The target is a VOC domain-containing protein from Actinoplanes sp. TBRC 11911, or possibly one domain of it.

Target sequence: MQILRTLVRIVVDSLDDSLPLFEDLTDTTGIRFPYREWQIGIAQDFLLVQIPAGTGPAWVIQALCVVDELSETLQTLTDGGAEILRGPTDVPSGRNIIARHSDGMVIEYLLPNADMAKLLQTAG

The binder is a 122-residue nanobody that starts as: QVQLQESGGGLVQAGGSLRLSCAASGTILSINSMGWYRQAPGKERELVAGITFVNFKNYADSVKGRFTISRDNAKNTVYLQMNSLKPEDTAVYYCAVWVRPPGTRRSYYEYWGQGTQVTVSS

A model of the two together, with the target as the first chain:
């Protein structure tokens, strides 16, 4: 198994304010799209999540790791003592595992479908 | 400015089909993503289906397998094919687009259509 890419996941109040900043910091052209109840912005290795006003607090997922498979990923996580919070399960972006690591870090491990892989490549 | 023209709504019996269209026009467009939302009376607006310029698609769970979003880049048009319609699909359907102005990599502008009524009778 390999982690192919890691994105820092940041919950933001406004993509109109935040996405341009990260585009400037990374010197890249980002992308913006709706996903479930969220709006998502991606600039290079930053994944910005805008939560609808009046909804509950953002979940504490701090990173998205793109992986090339999930079977060995799951084994490595459990052998390493990570708590599996969800998955493996299907999501619109592919198939994922959400795991809690030491010190409370929560990381999403995503095996992307072909269209999500293309989308990530265009943002990177 | 971008103008959105929705069409294809109407009254249909349960089990029927409708195809919604949303054509975007205006200044030179760099549409990054498009989506269909719906709002029933007394409910919050919800995403029904979204699509990006690389055809990444996502659907609300309630419509998976029944609705298909697609786009025609040459016409700057997004479509929503709605099959196996149910009374609970009754709502005003809105298209939305996220557009980057020409010559900039910053900020996306969000535009919404006026909505088209879809009514599914039993």
């Amino acid at each position: 198994m390999q982690i192919l890419r890691t994105l820092v996941r940041i919950v933001v109040d406004s993509l109109d304010d935040s996405l341009p900043l990260f585009e400037d910091l990374t010197d890249t052209t980002g992308i913006r799209f709706p996903y479930r109840e969220w709006q998502i912005g991606i600039a290079q290795d930053f994944l910005l999540v805008q939560i609808p006003a009046g909804t509950g607090p953002a979940w504490v997922i701090q990173a998205l790791c793109v992986v090339d498979e999930l079977s060995e990923t799951l084994q490595t996580l459990t052998d390493g003592g990570a708590e599996i919070l969800r998955g493996p399960t299907d999501v619109p972006s592919g198939r994922n595992i959400i795991a809690r690591h030491s010190d409370g870090m929560v990381i999403e491990y995503l095996l992307p479908n072909a269209d999500m892989a293309k989308l990530l490549q265009t943002a990177g | 400015q971008v103008q959105l023209q929705e069409s294809g709504g109407g009254l249909v019996q349960a089990g029927g089909s409708l195809r919604l269209s949303c054509a975007a026009s205006g200044t030179i467009l760099s549409i990054n993503s498009m989506g269909w939302y719906r709002q029933a009376p007394g409910k919050e607006r919800e995403l029904v289906a979204g699509i990006t310029f690389v055809n990444f698609k996502n659907y609300a769970d309630s419509v998976k397998g029944r609705f298909t979003i697609s786009r025609d880049n040459a016409k700057n048009t997004v479509y929503l094919q709605m099959n196996s319609l149910k009374p609970e699909d009754t709502a005003v359907y809105y298209c939305a687009v996220w557009v980057r102005p020409p010559g900039t990599r910053r900020s996306y502008y969000e535009y919404w259509g006026q909505g088209t009524q879809v009514t599914v009778s039993s």

The site includes a target strand from Ile31 to Tyr35, an acidic patch around Glu23 and Asp24, and a helix bearing Leu119. Numbering is sequential along each chain, with no antibody scheme. All structures and outcomes here are computed predictions, untested by experiment. Each variant is built on and compared with the reference, the best design so far.

## S33G

The predicted effect of S33G on binding is strongly unfavorable. In CDR1, Ser33 hydrogen-bonds to the target's Arg32 backbone and rests against its Phe33. Glycine has no side chain for either role, a plausible cause, though the variant cannot be placed reliably.

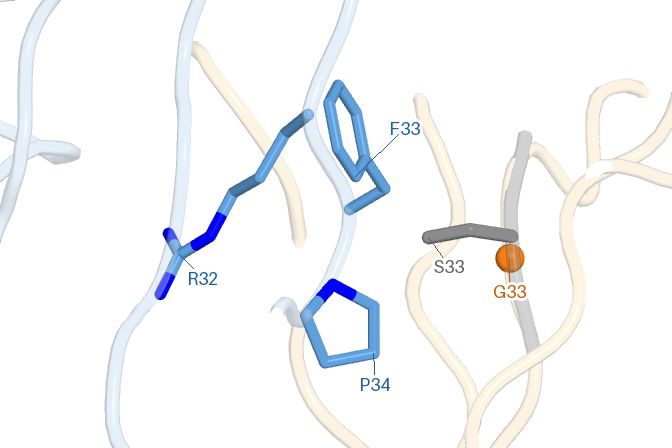
S33G is shown with the old side chain gray, the new residue orange, and target Arg32, Phe33 and Pro34 blue. The close-ups each come from a single predicted structure, whose polar contacts are dashed; only those that persist from model to model count as bonds in the text.

## V54W+R105Q+S107E

With V54W+R105Q+S107E, the modelled hold is far looser. In the reference, CDR2's Val54 meets target Lys118 and Leu119, while CDR3's Arg105 pairs with target Asp27. No dependable pose emerges. Tryptophan's bulk or a more negative CDR3 facing the acidic patch could be responsible.

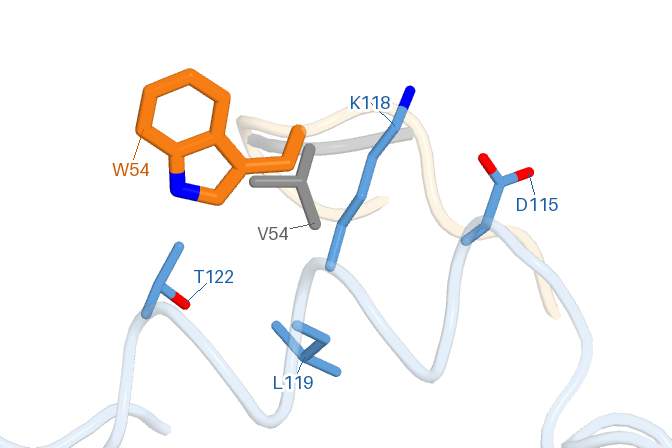
V54W is overlaid on the earlier pose, near target Lys118 and Leu119.

## N58S

For the binder carrying N58S, predicted association is disfavored. CDR2's Asn58 hydrogen-bonds to the target backbone at Pro34 and Arg36. Serine keeps only the latter bond and loses contact with target Pro92, probably because it is too short.

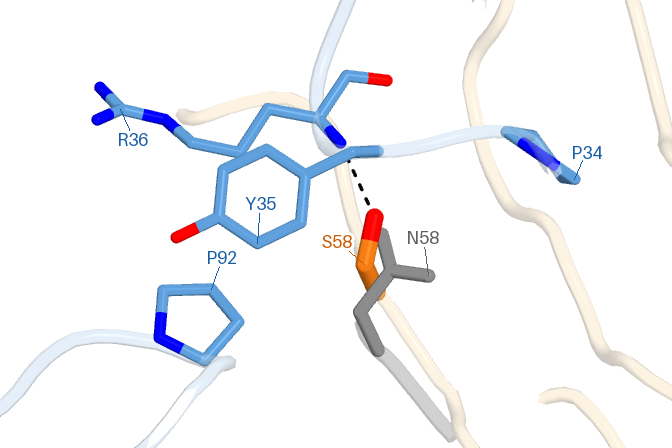
N58S appears with target Pro34, Tyr35, Arg36 and Pro92.

## S33A+G50A+V99A

The S33A+G50A+V99A variant is predicted to bind better and becomes the reference. Binder Ala33 gives up serine's hydrogen bond but stays against target Phe33. In CDR2, Ala50 sets a methyl group on target Pro34, which glycine only grazes. CDR3's position 99 makes no lasting contact either way. Better packing may help, but this variant cannot separate the contributions.

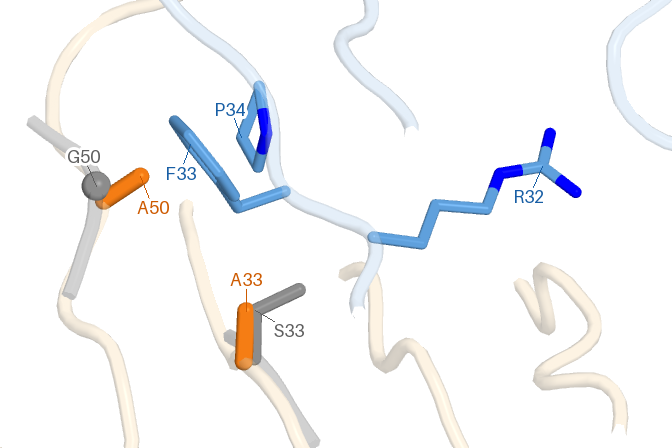
S33A and G50A appear beside target Arg32, Phe33 and Pro34.

## P102E

Owing to P102E, the modelled complex strengthens, and the change is kept. Neither proline nor glutamate at this CDR3 position touches the target consistently, so the contacts leave the gain unexplained.

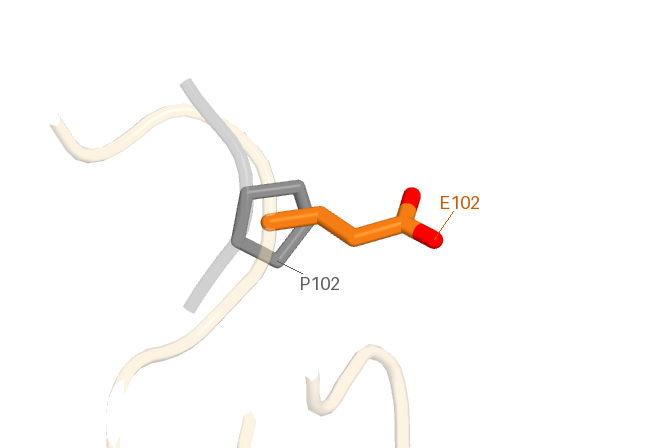
P102E is shown with no target residue near enough to draw.

## N32L

With N32L applied, binding is expected to be greatly reduced. CDR1's Asn32 lies against target Ile31 and hydrogen-bonds to the target's Arg32 backbone, whereas leucine merely brushes that arginine. Exposed strand backbone probably suits a polar partner.

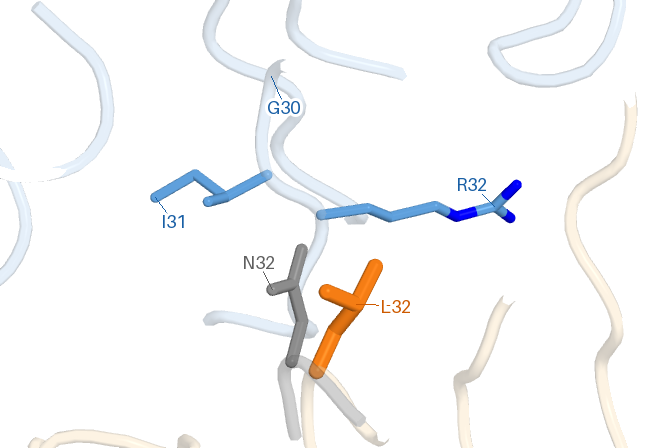
N32L appears with target Gly30, Ile31 and Arg32.

## A50G

The computed effect of A50G on binding is unfavorable. Removing the methyl group largely undoes the packing on target Pro34. This reversal isolates one of the earlier combined changes and supports a contribution from binder Ala50.

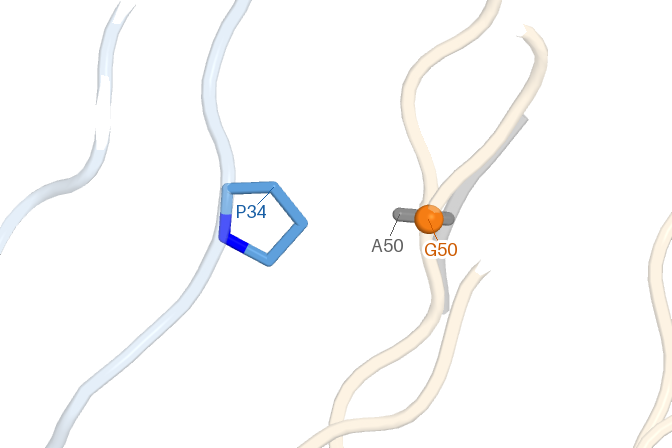
A50G is shown beside target Pro34.

## S107G

After S107G, the predicted hold is tighter, making this the new reference. CDR3's Ser107 touches target Pro20 and hydrogen-bonds to target Glu23. Glycine bonds to that glutamate through its backbone, while binder Arg100 gains a salt bridge to it. Losing the side chain may let the loop settle more comfortably.

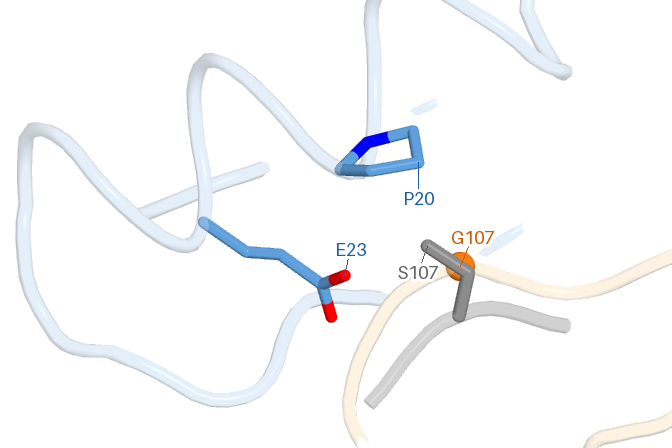
S107G appears with target Pro20 and Glu23.

## A33V+R106E+Y108M

For A33V+R106E+Y108M, modelled association is heavily disfavored, with no trustworthy pose. In the reference, binder Ala33 meets target Phe33, binder Arg106 forms salt bridges with target Asp24 and Asp27, and binder Tyr108 lies on target Ile31 and Arg32. Charge reversal beside the aspartates is a likely culprit, though crowding by valine or loss of the aromatic ring could also matter.

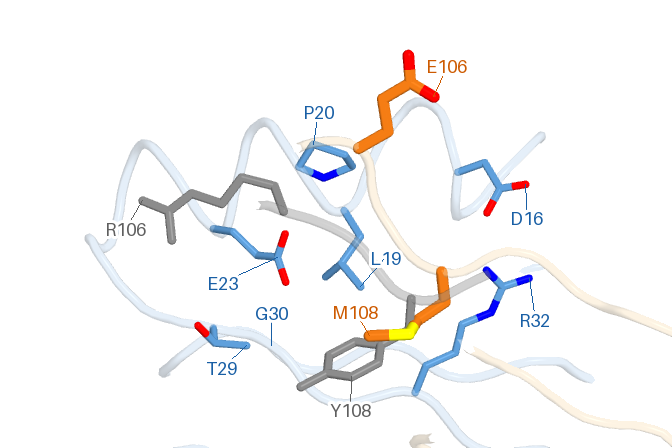
Y108M and R106E appear with target residues including Pro20, Glu23 and Arg32.

## V54N+N55L+N58L

The V54N+N55L+N58L variant is predicted to bind worse. Within CDR2, Asn54 gains a hydrogen bond to the target's Asp115 backbone but leaves its Lys118, and position 55 stays peripheral. Binder Leu58 keeps asparagine's packing without its bonds to the target backbone. That loss may contribute, consistent with N58S.

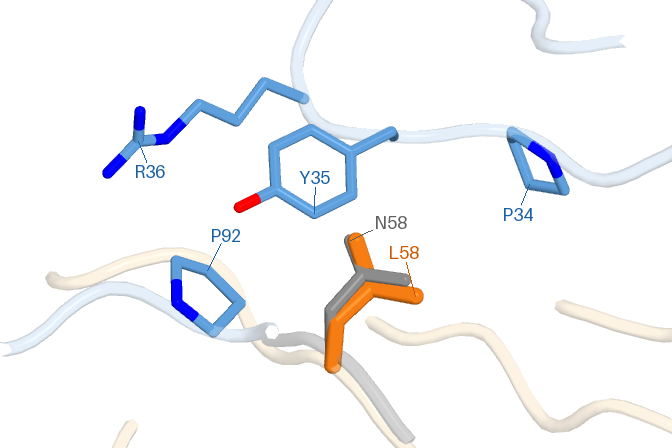
N58L is shown near target Pro34, Tyr35, Arg36 and Pro92.

## G107Y

G107Y weakens the computed complex sharply. Tyrosine leans on target Pro20, but target Glu23 loses both the backbone hydrogen bond and its salt bridge with binder Arg100. With glycine ahead of serine and tyrosine far behind glycine, this position seems to have little room.

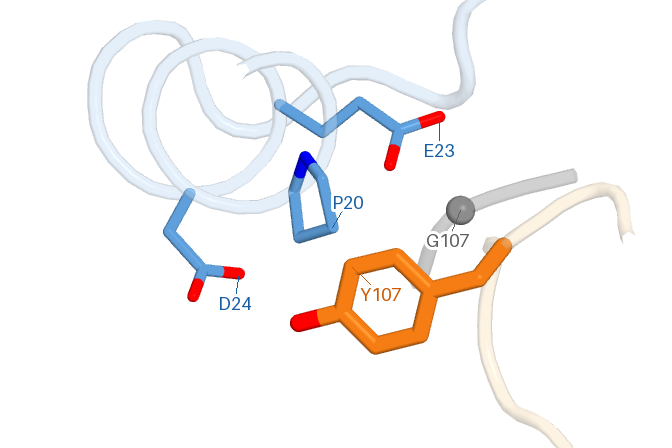
G107Y appears with target Pro20, Glu23 and Asp24.

## E110P

With E110P applied, predicted binding is maintained, and the reference stands. CDR3's Glu110 forms a salt bridge with target Arg32, which proline scarcely reaches. That pairing appears dispensable, perhaps because exposed charges are almost as well satisfied by water.

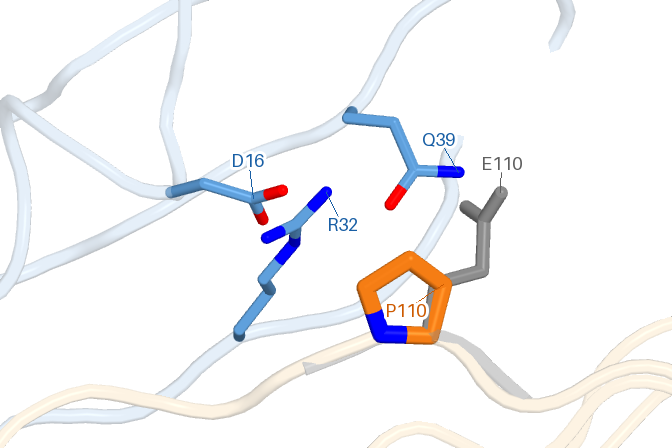
E110P is shown near target Asp16, Arg32 and Gln39.

## F56Y

The modelled effect of F56Y on binding is unfavorable. CDR2's Phe56 nestles among target residues including Phe33, Tyr35, Pro92, Met116 and Leu119. Tyrosine adds a hydrogen bond to the target's Pro92 backbone but loses contact with its Tyr35, while binder Asn58 loses its bond to target Arg36. Accommodating the hydroxyl may cost more than it returns.

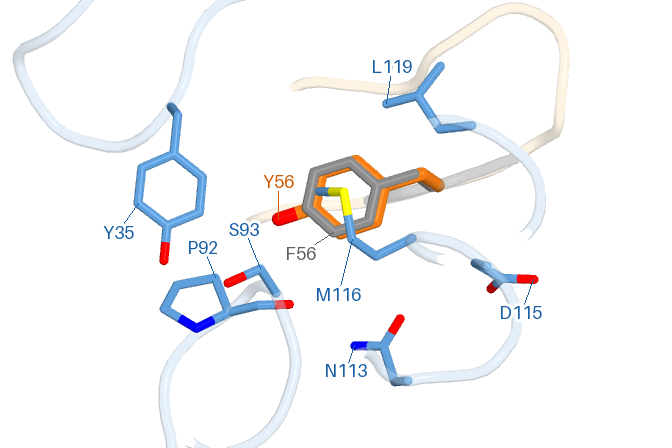
F56Y appears among target Tyr35, Pro92, Met116 and Leu119.

## A33S+V54T+Y109S

Under A33S+V54T+Y109S, the expected hold is neither tighter nor looser, so the changes are not kept. Binder Ser33 recovers its bond to the target's Arg32 backbone, and binder Thr54 packs like the similarly shaped valine. CDR3's position 109 loses contact with target Asp16. These effects may be small or may cancel.

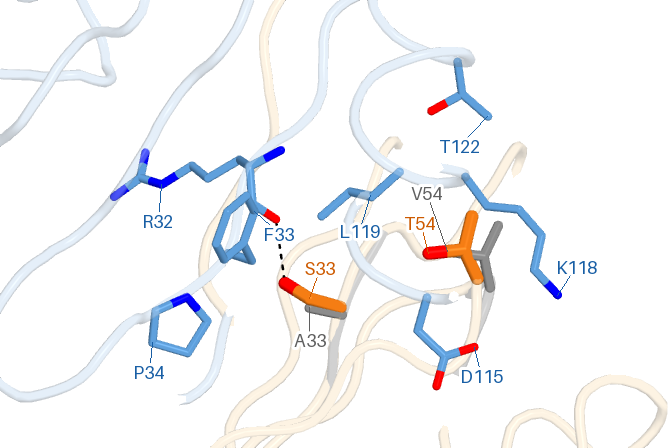
V54T and A33S appear with target Arg32, Phe33, Lys118 and Leu119.

## N55S+N58D+Y109L

For the binder carrying N55S+N58D+Y109L, computed association is disfavored. Binder position 55 remains marginal, and binder Leu109 drops the contact with target Asp16. Binder Asp58 retains the bond to target Arg36 but loses the one to target Pro34, plausibly because its side chain lacks asparagine's hydrogen-bond donor. This fits the other changes at position 58 without isolating the cause.

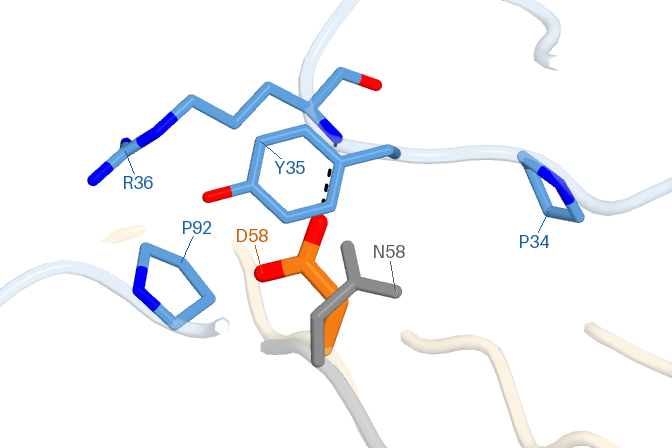
N58D is shown beside target Pro34, Tyr35, Arg36 and Pro92.

## What the target wants

The best design carries S33A+G50A+V99A+P102E+S107G and is predicted to bind far better than the start, with a confidently modelled interface.

Final sequence: QVQLQESGGGLVQAGGSLRLSCAASGTILSINAMGWYRQAPGKERELVAAITFVNFKNYADSVKGRFTISRDNAKNTVYLQMNSLKPEDTAVYYCAVWARPEGTRRGYYEYWGQGTQVTVSS

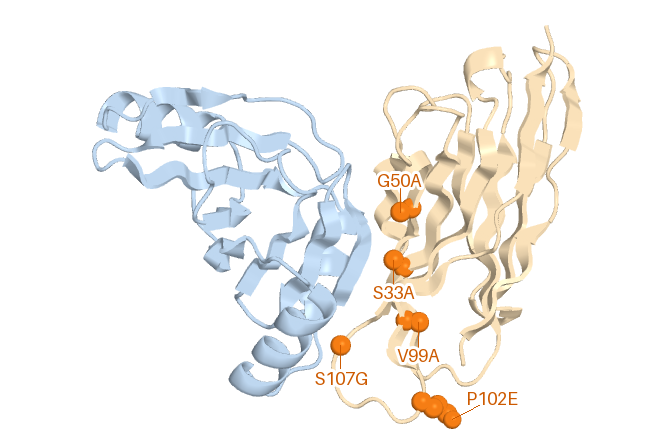
The final complex shows the target in pale blue, the binder in pale orange and the changed side chains as orange spheres.

Along the target strand, the predictions favor binder asparagines at 32 and 58 to bond with the backbone, and small side chains for close packing: alanine at 50, and alanine or serine at 33. Between strand and helix, they favor the binder's Phe56 over tyrosine. Binder Phe53 and Trp98 add packing, though neither is varied.

At the acidic patch, the favored binder presents Arg100 and Arg106, with glycine at 107. Its Glu102 helps for unclear reasons, while its Glu110 appears replaceable. The predictions argue against glycine at binder positions 33 or 50, leucine at 32, replacing Asn58, bulk at 107 and, more tentatively, negative charge at 106 or 107.